Q: The target is a sigma factor-like helix-turn-helix DNA-binding protein from Paenibacillus.

Target sequence: MDKNELTQLLNDFRSYEYAVNNCGPINDDEVLPYVISERMRDKDTWDRVRYNRIVTLIQGAVNNVLNDEQRAVIMKKYLDRNTMTLDQIAAATQKDPSRVSRLHTEAIRKLAIALEPLSEKEREIHNIDYMFEMQKKRMKSA

Starting minibinder: MSAEEQVRTLKQLLVRMQKQIRERESRDLSQVGSPGDKQAIRGWSQPLLVAAQKAYERVKAEVLAEAAQ

Where does the binder sit?

A: Its two helices rest against the target's helical stretch carrying Ile128, Phe132 and Met139, with salt bridges alongside. All structures and outcomes here are computed predictions, not measurements, and real binding may differ.

Q: With that binder as the baseline, what do glutamine 6 to isoleucine and alanine 51 to tyrosine do?

A: Predicted binding is far weaker. These positions originally touch target Met139 and Ile125, respectively, but the variant cannot be placed reliably. Tyrosine may be too bulky, though either mutation could be responsible.

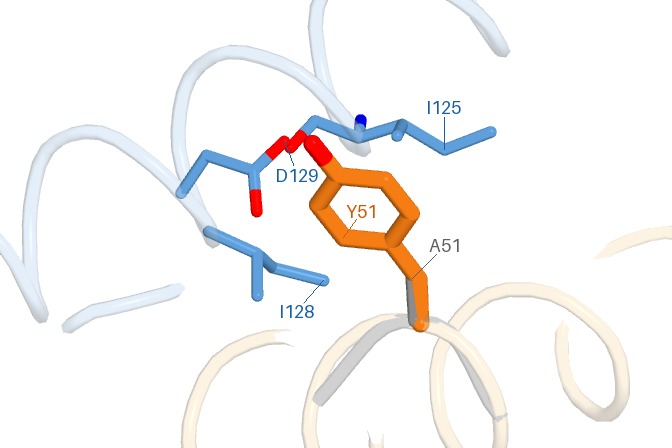
Alanine 51 to tyrosine near target Ile125, Ile128 and Asp129, with the old side chain gray, the new orange and target residues blue. Here and below, any dashes link polar atoms that lie close in one sampled model; the text goes by what most predictions agree on, which may be fewer bonds.

Q: And alanine 51 to proline?

A: Predicted affinity decreases. Alanine's contact with target Ile125 gives way to an uncertain pose, perhaps because proline distorts the second helix.

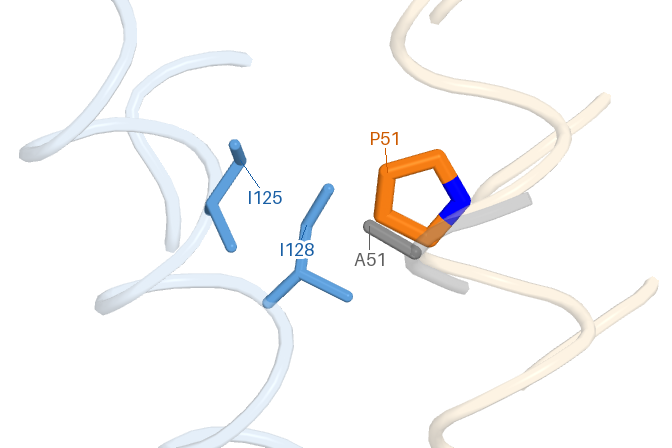
Alanine 51 to proline, with target Ile125 and Ile128.

Q: What about proline 47 to methionine?

A: This variant is predicted to bind better and becomes the baseline. Proline only grazes target Lys121; methionine lies against target Asp12, Ser15 and Tyr16 in a shifted pose. Binder Arg24 and Asp28 gain hydrogen bonds to the target's Asn22 backbone and Tyr18, while binder Arg27 pairs with target Glu30. Despite some lost packing, methionine's reach may anchor this arrangement.

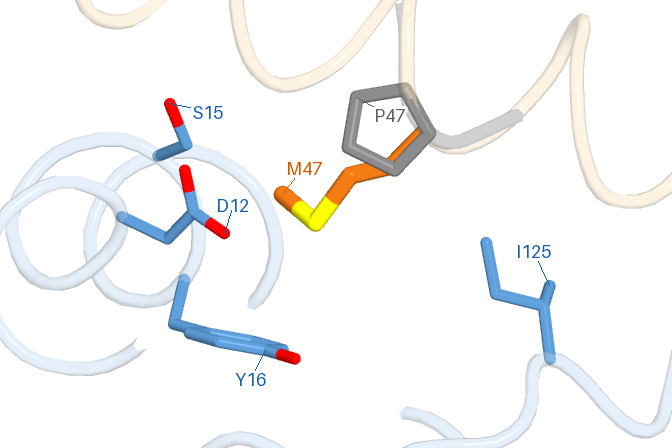
Proline 47 to methionine, with target Asp12, Ser15, Tyr16 and Ile125.

Q: Alanine 40 to arginine, with alanine 51 to arginine?

A: The modelled interface deteriorates sharply, leaving no dependable pose. The baseline's Ala40 sits against target Arg14 and Ser15, and its Ala51 against target Ile125. Crowding or repulsion from Arg14 is plausible, but the mutations' effects cannot be separated.

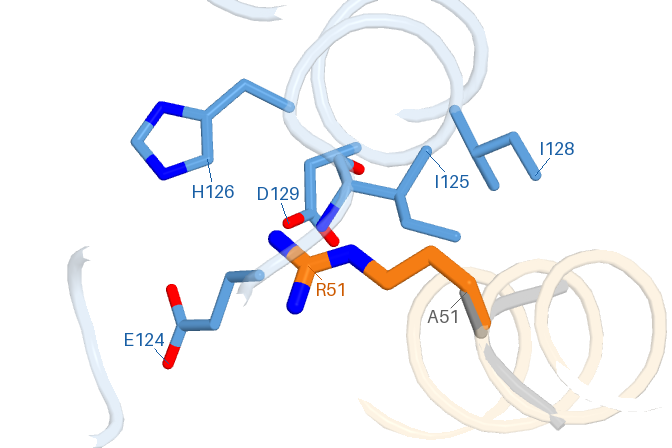
Alanine 51 to arginine, with target Glu124 through Asp129.

Q: Glutamine 6 to methionine?

A: Predicted affinity is essentially unchanged, so the baseline stays. Either side chain touches target Met139, although binder Arg27 loses its salt bridge in the variant.

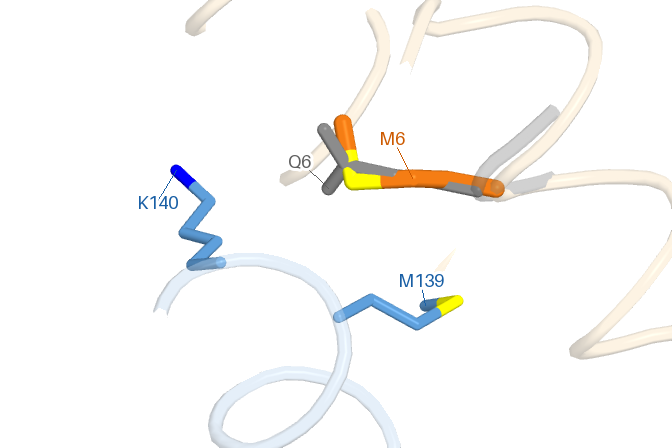
Glutamine 6 to methionine, with target Met139 and Lys140.

Q: How does alanine 40 to glutamine fare?

A: It is predicted to bind far worse. Alanine nestles against target Arg14, its backbone hydrogen bonding to target Ser15. Glutamine holds no lasting contact, and the binder shifts away from target Tyr18 and Asn22, suggesting there is little room here.

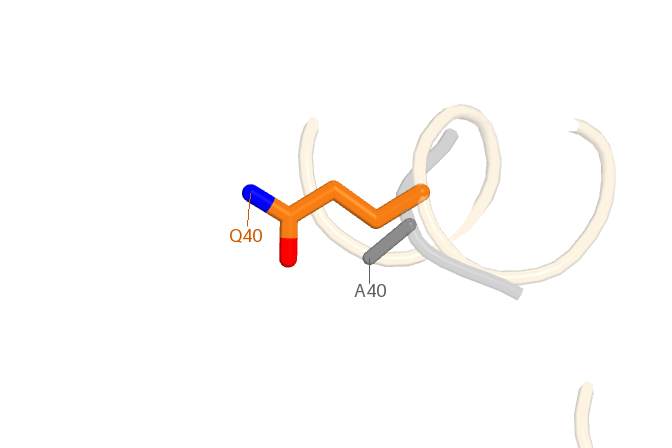
Alanine 40 to glutamine, with no target residue close enough to show.

Q: Aspartate 37 to glutamine?

A: Predicted affinity decreases steeply. Aspartate forms salt bridges with target Arg14 and Arg81, whereas neutral glutamine finds no steady partner and the pose moves. The negative charge probably secures this end of the helix.

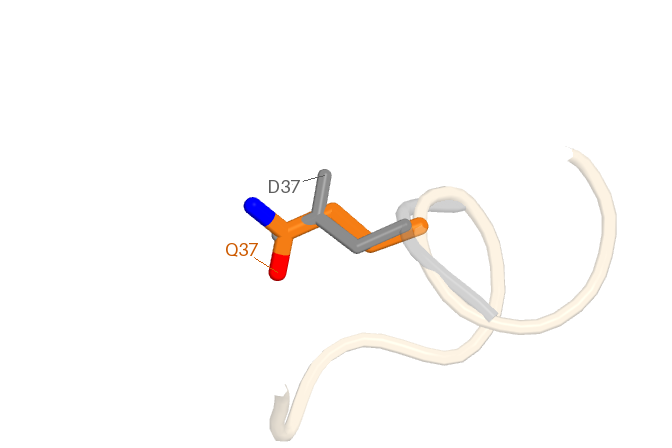
Aspartate 37 to glutamine, with no target residue near enough to draw.

Q: Arginine 24 to glutamate, together with alanine 40 to leucine?

A: The pair is predicted to impair binding. Arginine's hydrogen bond to target Asn22 disappears, and the shifted pose puts glutamate near the like-charged target Glu124. Leucine leaves alanine's site and merely brushes target Arg53 and Leu57. Both mutations may contribute.

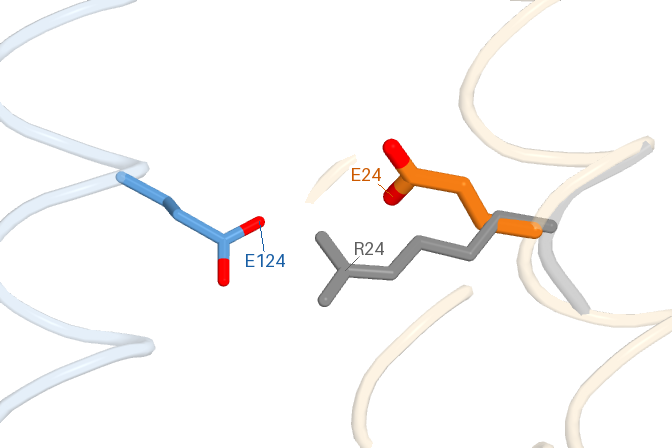
Arginine 24 to glutamate, with target Glu124.

Q: What does arginine 24 to histidine do?

A: Predicted binding is much weaker, and the binder's placement becomes uncertain. Histidine, shorter and mostly neutral, may be unable to reproduce arginine's contacts with target Asn22 and Ile26.

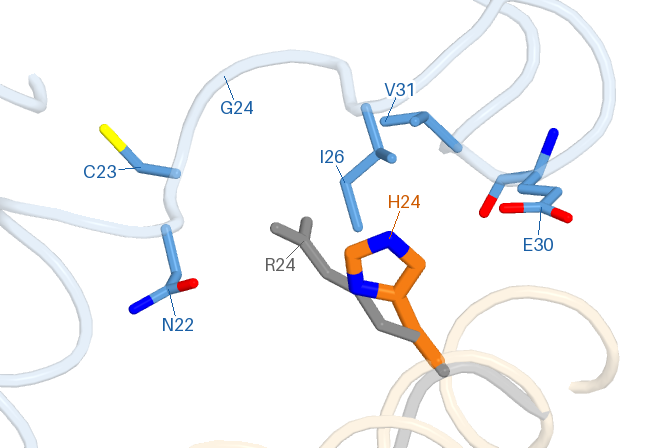
Arginine 24 to histidine, with target residues including Asn22, Ile26 and Glu30.

Q: Isoleucine 41 to tryptophan?

A: The modelled interface deteriorates greatly. Both residues lie against target Tyr18; elsewhere, binder Trp44 gains contact with target Cys23 and binder Arg27 loses its salt bridge. These changes do not explain so large a drop.

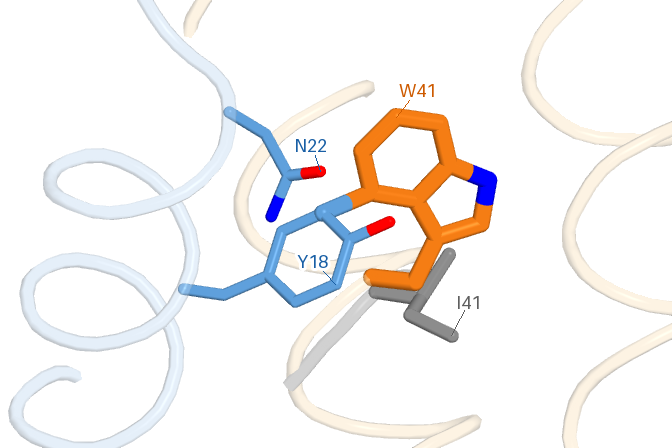
Isoleucine 41 to tryptophan, with target Tyr18 and Asn22.

Q: And arginine 24 to asparagine?

A: This variant is predicted to bind much worse. Asparagine keeps no stable contact, and the binder shifts, losing polar links to target Arg14, Tyr18 and Glu30. Like histidine and glutamate, it may lack the reach and chemistry to engage the backbone of target Asn22.

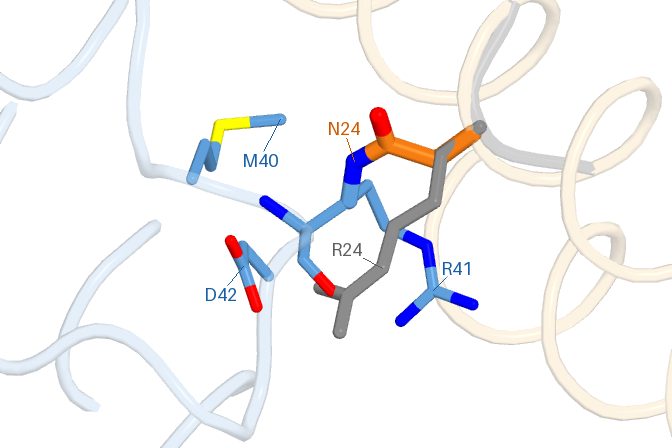
Arginine 24 to asparagine, with target Met40, Arg41 and Asp42.

Q: Leucine 10 to tyrosine, plus glycine 36 to methionine?

A: Predicted affinity decreases. Tyrosine keeps leucine's contacts with target Gln135 and Met139 and adds Phe132 and Lys136, but binder Leu14 loses its hold on Phe132. Glycine skims target Arg14, Arg81 and Asn82, while methionine has no consistent partner. Neither mutation can be blamed alone.

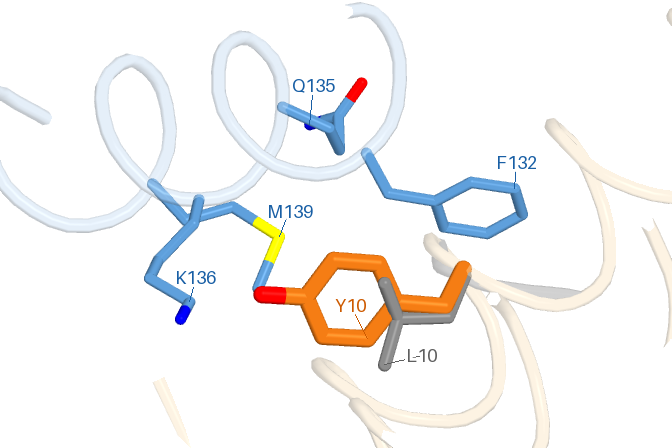
Leucine 10 to tyrosine, with target Phe132, Gln135, Lys136 and Met139.

Q: Aspartate 28 to glutamate?

A: Predicted binding is weaker. The hydrogen bond to target Tyr18 goes unreplaced, the pose shifts, and salt bridges to target Arg14 and Glu30 break. Since the charge is the same, side-chain length probably matters.

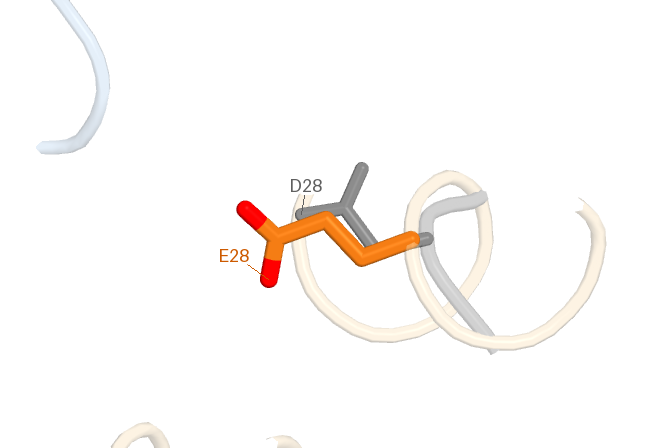
Aspartate 28 to glutamate, with no target residue within drawing range.

Q: What about tryptophan 44 to tyrosine with serine 45 to alanine?

A: The modelled interface improves, and both mutations enter the baseline. Tyrosine preserves the backbone hydrogen bond to target Ser15 and packing against Tyr18, Ala19 and Tyr51, while trading target Ile125 for Cys23 and Tyr34. Binder Ile21 now meets target Pro33, and binder Arg24 and Leu48 meet target Tyr34, so the smaller ring may let that loop fit closer. Neither serine nor alanine steadily touches the target, but alanine could help by stabilizing the helix.

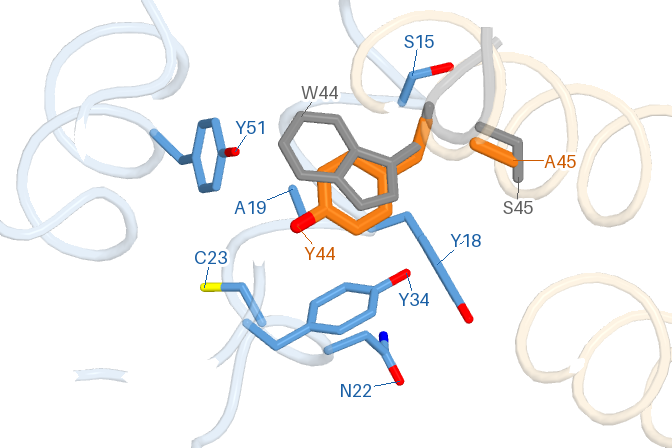
Tryptophan 44 to tyrosine and serine 45 to alanine, with target residues including Tyr18, Cys23, Tyr34 and Tyr51.

Q: Leucine 13 to phenylalanine and tyrosine 56 to asparagine?

A: Together they are predicted to impair binding severely. Both original residues lean on target Phe132, and the variant has no trustworthy pose. Added bulk at one position or a lost ring at the other might disrupt that cluster.

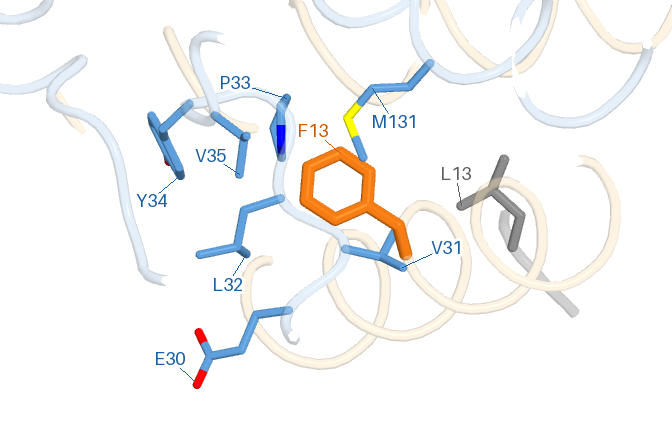
Leucine 13 to phenylalanine, with target Glu30 through Val35 and Met131.

Q: Alanine 52 to methionine?

A: It is predicted to bind worse. Alanine scarcely reaches target Ile128 and Phe132, whereas methionine presses against both and Met131. However, binder Met17 loses target Phe132, and binder Gln20 loses its hydrogen bond and packing with target Leu32. The larger residue seems to displace useful contacts.

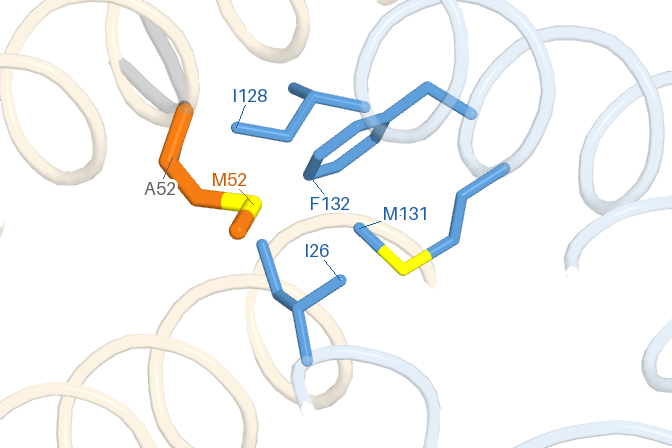
Alanine 52 to methionine, with target Ile26, Ile128, Met131 and Phe132.

Q: Alanine 52 to glutamate, with tyrosine 56 to arginine?

A: Predicted affinity decreases greatly, and no reliable pose emerges. Both mutations put charge where the baseline faces target Phe132, which probably suits that hydrophobic patch poorly, though their separate effects are unknown.

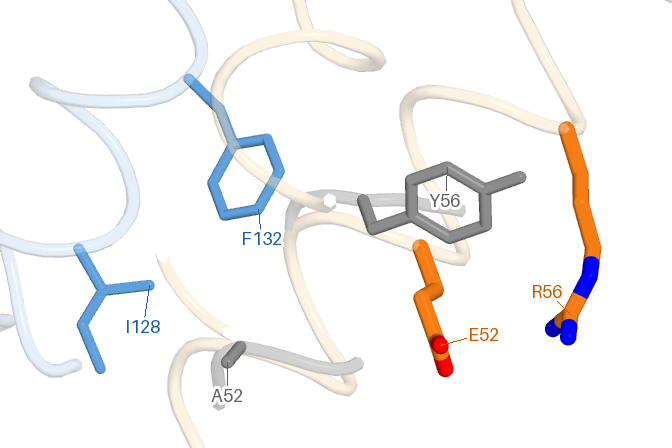
Alanine 52 to glutamate and tyrosine 56 to arginine, with target Ile128 and Phe132.

Q: Which design is best overall?

A: The one combining proline 47 to methionine, tryptophan 44 to tyrosine and serine 45 to alanine. It is predicted to bind far better than the start, with a confidently modelled interface.

Final sequence: MSAEEQVRTLKQLLVRMQKQIRERESRDLSQVGSPGDKQAIRGYAQMLLVAAQKAYERVKAEVLAEAAQ

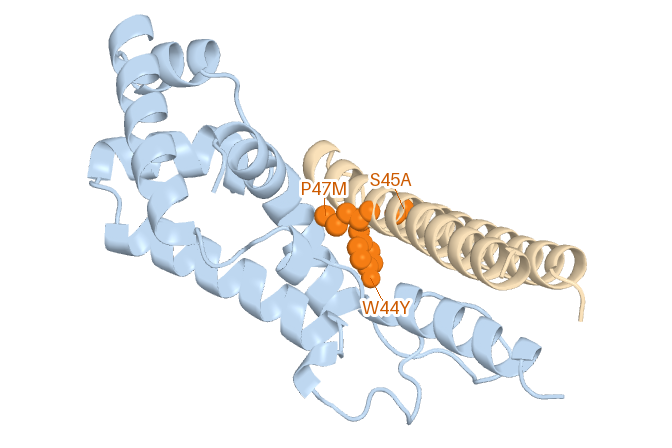
The final complex, with the target pale blue, the binder pale orange and the mutated side chains as orange spheres.

Q: So what does this target want from a binder?

A: The predictions favor hydrophobic packing around target Phe132, supplied by binder Leu13, Leu14, Met17, Tyr56 and Val59. Nearby, binder Arg58 pairs with target Asp129, and binder Glu62 and Glu66 with target lysines.

They also favor binder Met47 against target Tyr16, and binder Tyr44, accompanied by Ala45, among target Tyr18, Tyr34 and Tyr51. The polar anchors appear exacting: binder Arg24 for the target's Asn22 backbone, the short binder Asp28 for target Tyr18, and the negative binder Asp37 for target Arg14 and Arg81.

On the binder, they favor keeping Ile41 and the small alanines at 40, 51 and 52, and avoiding proline at 51 or charges facing target Phe132. A larger side chain can add contacts of its own and still weaken predicted binding.